Target, the Holliday junction resolvase RusA, a prophage-encoded endonuclease from Clostridia: MKLIIQDIPPSNNKFMGRGTRYIQSIQYQEEKTKWEWLVKSALGRRSVNHIEKATVKITYYFKDRRRRDPDNYSGKFILDGLVRANILKDDSFSNIDLVLIGEYDKENPRTEIEIQEATKC

Starting binder, a nanobody numbered sequentially along its chain: QVQLQESGGGLVQAGGSLRLSCAASGFLISDLALGWYRQAPGKEREFVAAILFRDYTIYADSVKGRFTISRDNAKNTVYLQMNSLKPEDTAVYYCAAKEYEDGTGSDYWGQGTQVTVSS

Co-folded model of the target and the binder:
């Protein structure tokens, strides 16, 4: 399954330690809700399988080549959205392998999410 | 506790328009993220539209350009204006809300209103 979202989540640093914790908590919950609904919008009418074990590959296409560290783009909002959209059963280490990729695309910045169910052998 | 009540559904011909309303009680809608979902018979519930803080809006591709979500804080009501309706838009439409105060992000649902679009 592949989802394409015409947005990129903010760096995790946006929610760290500089203002009042109350304002940052509200901004964090706003972003969480936004990304949950962006995932659901991208899913559309497609059937979902509550995948128990999967590889989840998130590729960010950034609009510029500025340095970005993967641990600041961990995919937390996206993974929570995938669980709430019933695509994944859960987003724990026992449920997923996570692959994070940063790319460059000035003309079409976006997030691509590929979900591959694990093959049981 | 948030309570949501939808209204404005009905039977309409293709190409027609309807305006759905969702009246909230127990909370001010200015403190909520609000959205609409729909469910056709035998289908999964589908996201339709949402309105967040600062009136940020999200639309499913299937309704973009035809549907408009809005709110009236004075009436504590959210609206879904549905134009250029198609038979494929036939479904029960549900209002949904998310409360930000709860760290769990609790979901609240209305009872639904039927929209039927005839060819």
């Amino acid at each position: 399954m592949k989802l394409i979202i015409q947005d990129i989540p903010p760096s995790n640093n946006k929610f760290m330690g500089r203002g009042t914790r109350y304002i940052q908590s509200i901004q964090y919950q706003e972003e969480k809700t936004k990304w949950e609904w962006l995932v659901k919008s991208a899913l559309g009418r497609r059937s979902v399988n509550h995948i128990e074990k999967a590889t989840v590959k998130i590729t960010y296409y950034f609009k510029d080549r500025r340095r970005r560290d993967p641990d600041n783009y961990s995919g937390k909002f996206i993974l929570d959205g995938l669980v709430r959209a019933n695509i994944l059963k859960d987003d724990s280490f026992s449920n997923i392998d996570l692959v994070l990729i940063g790319e460059y695309d000035k003309e079409n910045p976006r997030t691509e999410i590929e979900i591959q169910e694990a093959t049981k052998c | 506790q948030v309570q949501l009540q939808e209204s404005g559904g009905g039977l309409v011909q293709a190409g027609g328009s309807l305006r759905l309303s969702c009246a909230a009680s127990g909370f001010l809608i200015s403190d909520l993220a609000l959205g609409w979902y729909r469910q056709a018979p035998g289908k999964e519930r589908e996201f339709v539209a949402a309105i967040l803080f600062r009136d940020y809006t999200i639309y499913a591709d299937s309704v973009k350009g035809r549907f408009t979500i809005s709110r009236d804080n004075a009436k504590n009501t959210v609206y879904l204006q549905m134009n250029s309706l198609k038979p494929e838009d036939t479904a029960v439409y549900y209002c949904a809300a998310k409360e930000y105060e709860d760290g769990t992000g609790s979901d609240y649902w209305g009872q639904g209103t039927q929209v039927t679009v005839s060819s």

The site was mostly a helical stretch of the target running from Q29 to S41. At its center, target W37 was surrounded by binder residues from the framework and all three CDRs. Target E30, K34, E36 and K40 supplied charges along the helix, with R84 nearby and R45 in a loop. Every structure and effect on binding described here was computed rather than measured, with each verdict resting on how a predicted interface was rated.

## Step 1: Y56L

Y56L, in CDR2, was expected to reduce affinity sharply. The tyrosine had rested against target K34, and with leucine the binder could no longer be placed reliably. A flat ring probably covered the hydrocarbon part of the lysine better than a shorter, branched side chain could. The starting design remained the incumbent, the best design so far.

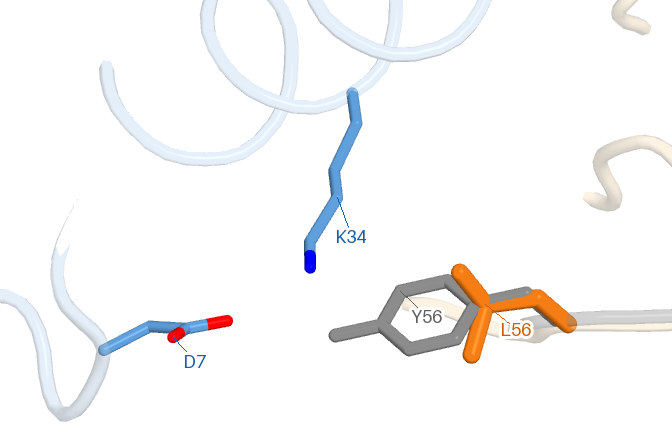
Y56L laid onto the earlier pose near target D7 and K34, with the old side chain in gray, the new one in orange and target residues in blue. These views use one predicted model apiece and draw its polar contacts as dashes; only those that persist from model to model count as bonds in the text.

## Step 2: Y100W

In CDR3, Y100W was expected to make little difference. Tyrosine had touched target Q29, E30 and T33. Tryptophan kept Q29 and E30 but lost T33, which binder L52 picked up. The larger ring seemed only to redistribute contacts, so Y100 stayed.

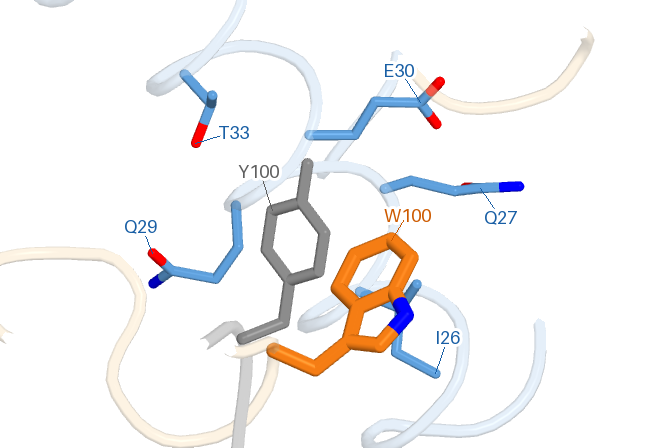
Y100W beside target I26, Q27, Q29, E30 and T33.

## Step 3: A50F

The CDR2 substitution A50F was expected to hurt badly. Alanine's methyl group had sat directly against target W37, and the variant had no dependable binding pose. Aromatic rings can stack well, but there was probably no room for another here. Alanine was kept.

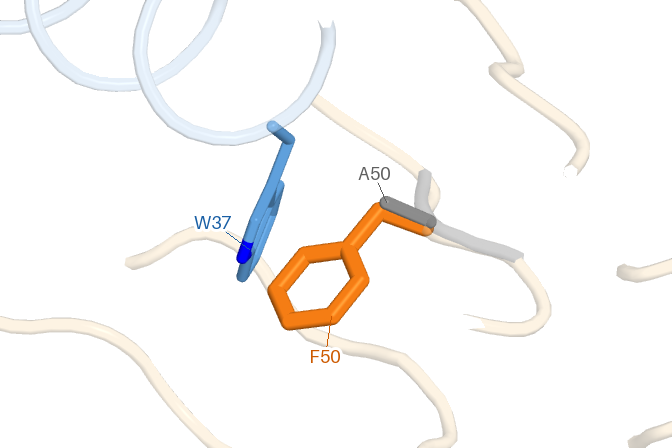
A50F superimposed on the earlier pose, with target W37.

## Step 4: F53L

F53L, also in CDR2, was expected to enhance affinity. Phenylalanine had leaned on target E30, and leucine preserved that contact while a backbone hydrogen bond to E30 appeared. A leucine side chain cannot form hydrogen bonds, but its smaller bulk may have let the loop settle into position for one. This variant became the incumbent.

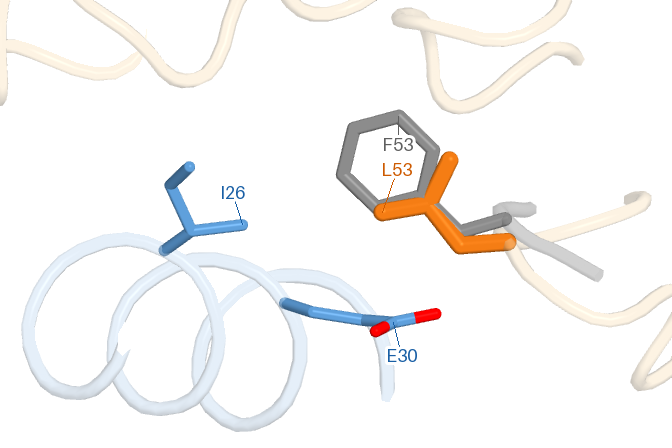
F53L next to target I26 and E30.

## Step 5: Y100R

A large loss of affinity was expected from Y100R. In the incumbent, the tyrosine lay against target Q29 and E30, whereas arginine left the pose uncertain. A positive charge near a glutamate might look attractive, but since tryptophan had been tolerated, the position seemed to need a broad aromatic surface. The substitution was dropped.

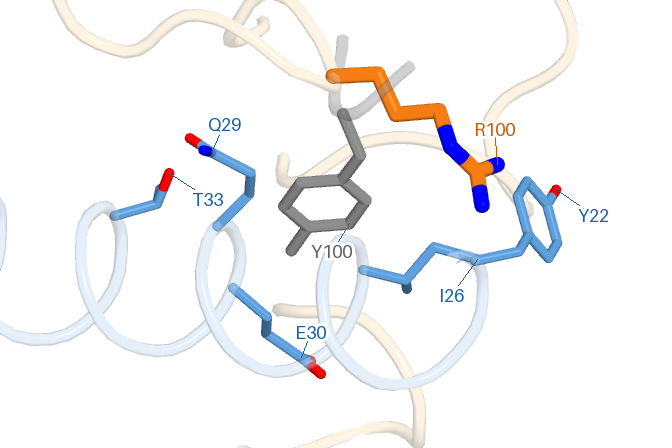
Y100R with target Y22, I26, Q29, E30 and T33.

## Step 6: L34I

In CDR1, L34I was expected to help greatly. Leucine and isoleucine both only grazed target W37, so direct contact did not explain the gain. Elsewhere, binder Y100 acquired a hydrogen bond to target T33. Moving the side-chain branch closer to the backbone may have adjusted the nanobody's own packing and thus the position of CDR3. The new incumbent carried F53L+L34I.

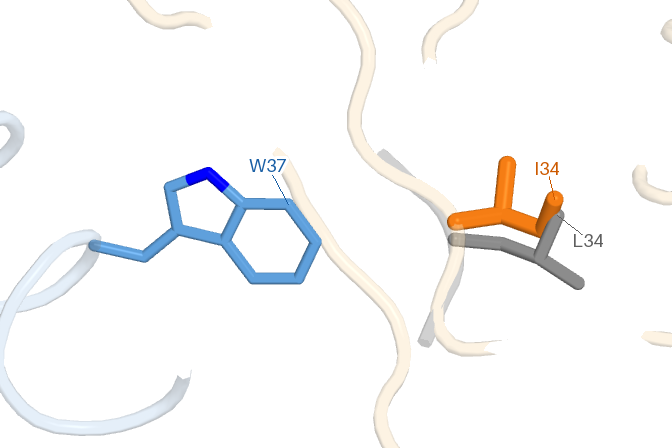
L34I and target W37.

## Step 7: K98R

K98R, in CDR3, left the expected affinity about the same. Lysine had contacted target T33 and W37 and formed a salt bridge with E36, close to the like charge of R84. Arginine kept those charge interactions and hydrogen-bonded to T33, but lost W37. Binder E101 gained packing and a hydrogen bond with target Y22, and binder G105 a backbone hydrogen bond with target R84, while Y100 lost its bond to T33. Gains and losses apparently balanced, and K98 was retained.

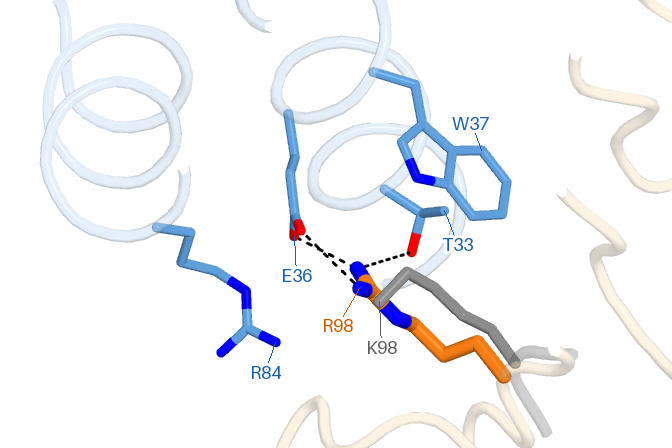
K98R among target T33, E36, W37 and R84.

## Step 8: A50M

A50M was expected to reduce affinity severely. Where alanine had fitted against target W37, methionine gave no convincing complex. Its flexibility apparently could not make up for its size, echoing the result with phenylalanine. The incumbent stood.

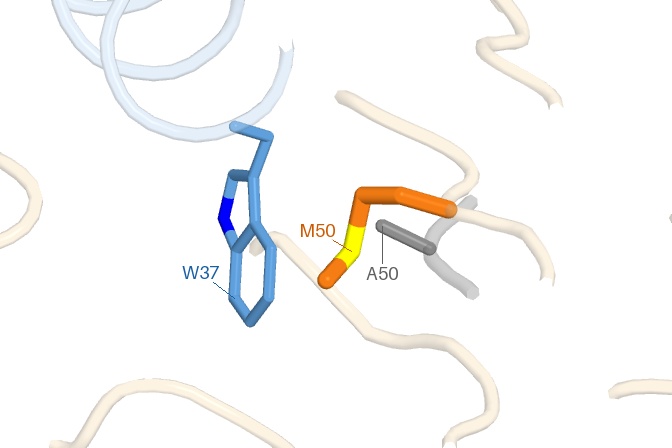
A50M beside target W37.

## Step 9: G35E

The CDR1 substitution G35E was expected to do considerable harm. Glycine had made only glancing contact with target W37, and the glutamate variant could not be positioned with confidence. It probably forced both bulk and a poorly solvated charge into the tight space beside the indole ring. Glycine stayed.

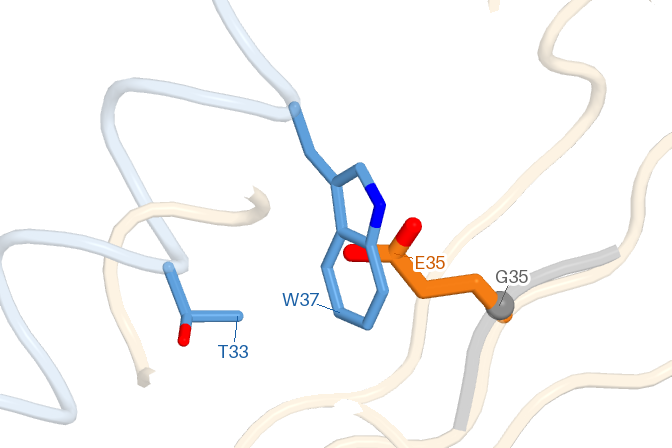
G35E laid onto the earlier pose, near target T33 and W37.

## Step 10: A33P

Nearby in CDR1, A33P was expected to hurt substantially. Alanine had touched target W37, and proline reached T33 as well. However, binder Y37 lost its packing against target K40, and binder Y100 its hydrogen bond to T33. Proline restricts the backbone and lacks an amide hydrogen, so its local gain may have come at the price of a wider distortion. It was not carried forward.

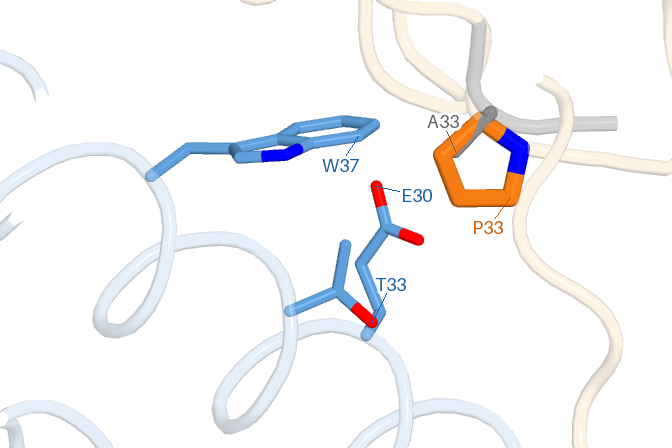
A33P with target E30, T33 and W37.

## Step 11: L53D

Affinity was expected to fall steeply with L53D. Aspartate still touched target E30, but the backbone hydrogen bond seen with leucine was gone, and negative charges now sat side by side. CDR3 contacts shifted too: binder E101 reached target Y22 and I26, while Y100 lost its contact with Q29 and its bond to T33. Repulsion from E30 was a likely contributor, and leucine was kept.

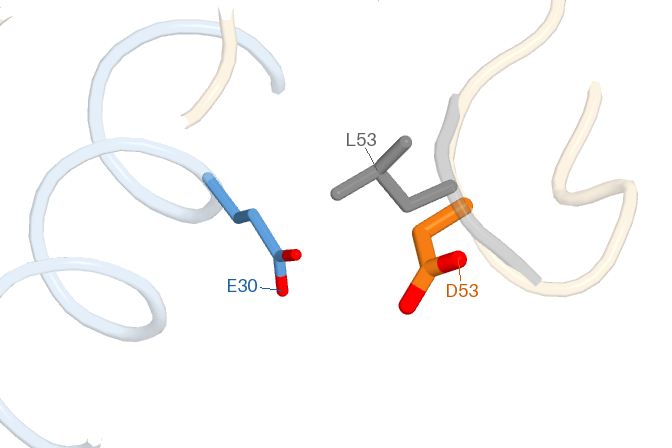
L53D next to target E30.

## Step 12: I34M

I34M was expected to weaken binding greatly. Like isoleucine, methionine merely brushed target W37, but the hydrogen bond from binder Y100 to target T33 disappeared. That bond was unlikely to be the whole explanation, given the size of the effect. With both leucine and methionine faring much worse, isoleucine's shape probably mattered within the binder itself. I34 remained.

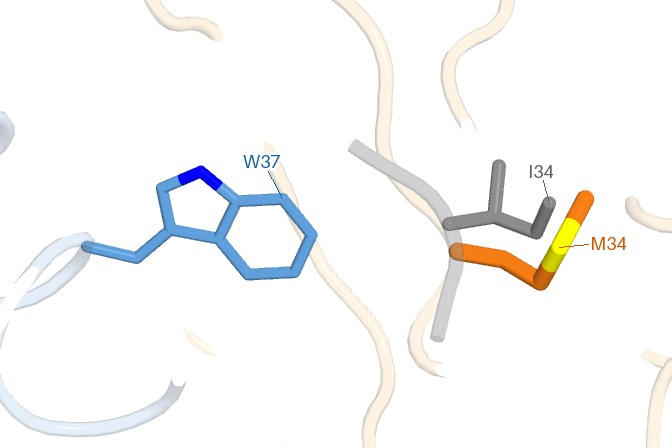
I34M shown with target W37.

## Step 13: D107E

In CDR3, D107E was expected neither to help nor to hurt. The aspartate had formed a salt bridge with target R84 in the starting design, but had no consistent partner in the incumbent. The longer glutamate approached the like charge of target E36 at no evident cost, suggesting a peripheral position. The incumbent was unchanged.

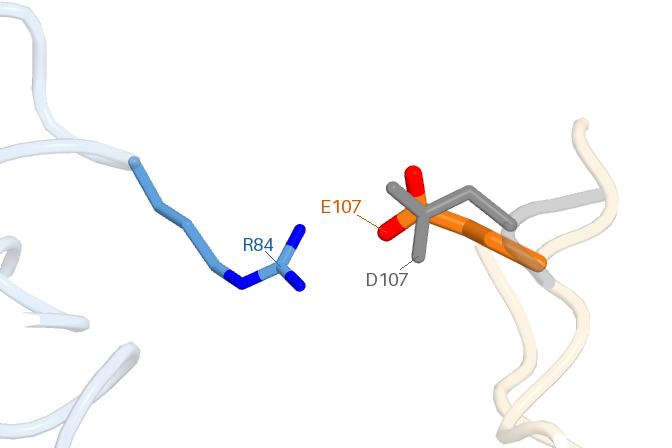
D107E and target R84.

## Step 14: L53Y

L53Y was expected to reduce affinity. Tyrosine maintained contact with target E30 but gave up the backbone hydrogen bond, and binder Y100 lost its bond to target T33. Phenylalanine had also lacked the bond to E30, which suggested that aromatic bulk held this loop in a less suitable position. Leucine stayed in place.

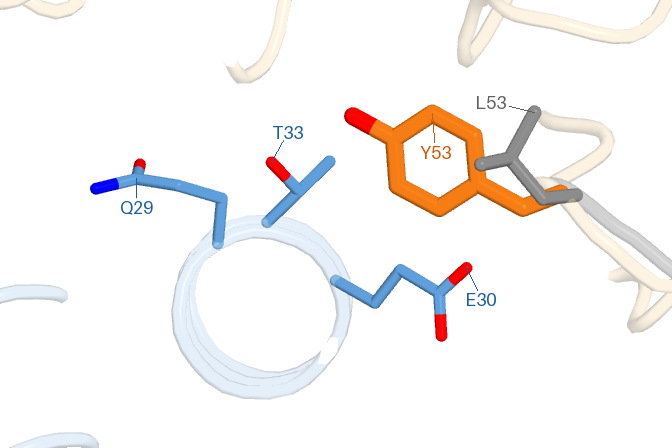
L53Y near target Q29, E30 and T33.

## Step 15: A50V

A50V was expected to hurt severely. Alanine had nestled against target W37, whereas valine yielded no reliable pose. Valine is only modestly larger, so together with phenylalanine and methionine it pointed to a space that held little more than a methyl group. A50 was retained.

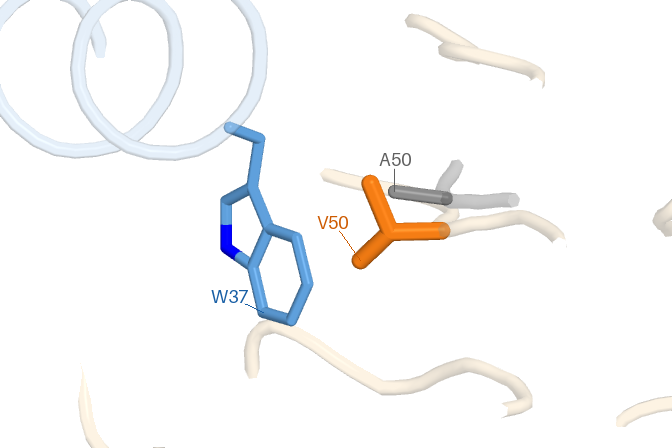
A50V alongside target W37.

## Step 16: K98M

A major drop in affinity was expected for K98M. Lysine had lain along target T33 and W37 while pairing with E36, and the methionine variant had no well-defined placement. Methionine resembles lysine's hydrocarbon stem but has no charge. Because arginine had been tolerated, the salt bridge was probably the important feature. The incumbent kept K98.

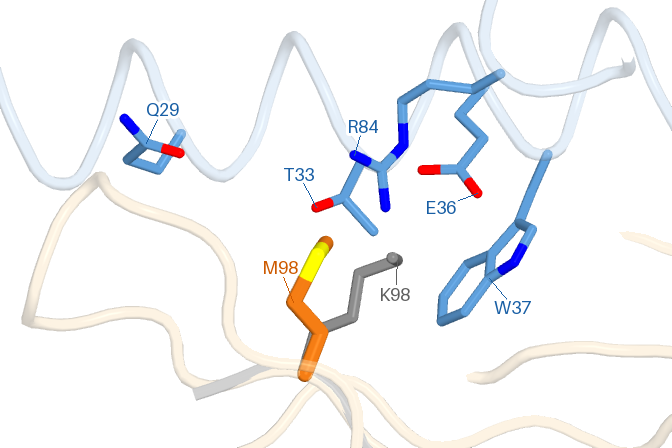
K98M overlaid on the earlier pose, with target Q29, T33, E36, W37 and R84.

## Step 17: I58F

In CDR2, I58F was expected to reduce affinity markedly. Isoleucine had fitted among target K34, W37 and L38, while phenylalanine held on to W37 and L38 but lost K34. A compact, branched side chain probably matched this notch between helical turns better than a flat ring. The substitution was set aside.

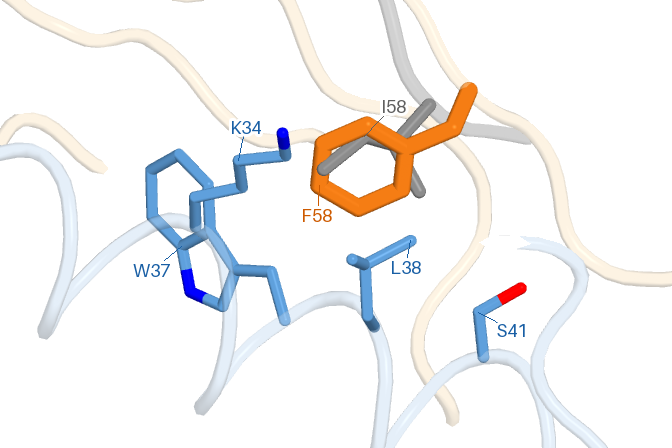
I58F among target K34, W37, L38 and S41.

## The resulting design

The best design overall carried L34I+F53L: QVQLQESGGGLVQAGGSLRLSCAASGFLISDLAIGWYRQAPGKEREFVAAILLRDYTIYADSVKGRFTISRDNAKNTVYLQMNSLKPEDTAVYYCAAKEYEDGTGSDYWGQGTQVTVSS

Its interface was modelled with confidence, and it was expected to bind far better than the starting nanobody.

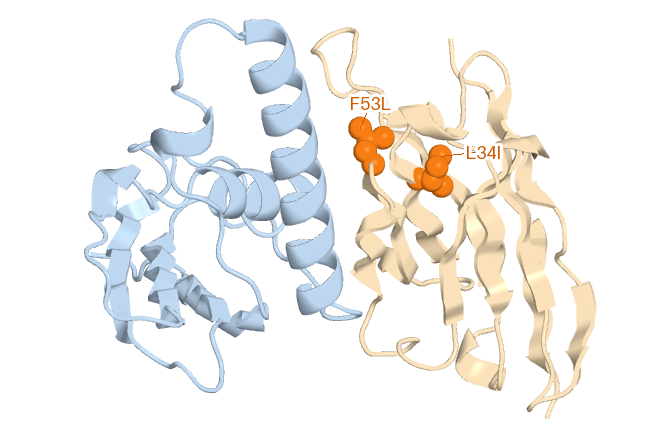
The whole final complex, with the target in pale blue, the binder in pale orange and the side chains changed by L34I+F53L as orange spheres.

The predictions favored a close fit around target W37, with small binder residues at A33, G35 and A50 and a branched aliphatic one at I58. Along the helix, they favored tyrosine at binder position 56 against target K34, an aromatic ring at 100 against Q29 and E30, and a positive charge at 98 to pair with E36. Binder framework residues Y37, F47 and E46 extended the interface toward target K40, S41 and R45, although they were never varied.

The predicted gains came from hydrophobic shape: leucine at binder position 53, which came with a backbone hydrogen bond to target E30, and isoleucine at binder position 34, which seemed to act indirectly. By the same predictions, the things to avoid in the binder were extra bulk at 50, glutamate at 35, proline at 33, methionine at 34, aromatic rings at 53 or 58, an acid at 53, and the loss of the charge at 98 or the rings at 56 and 100.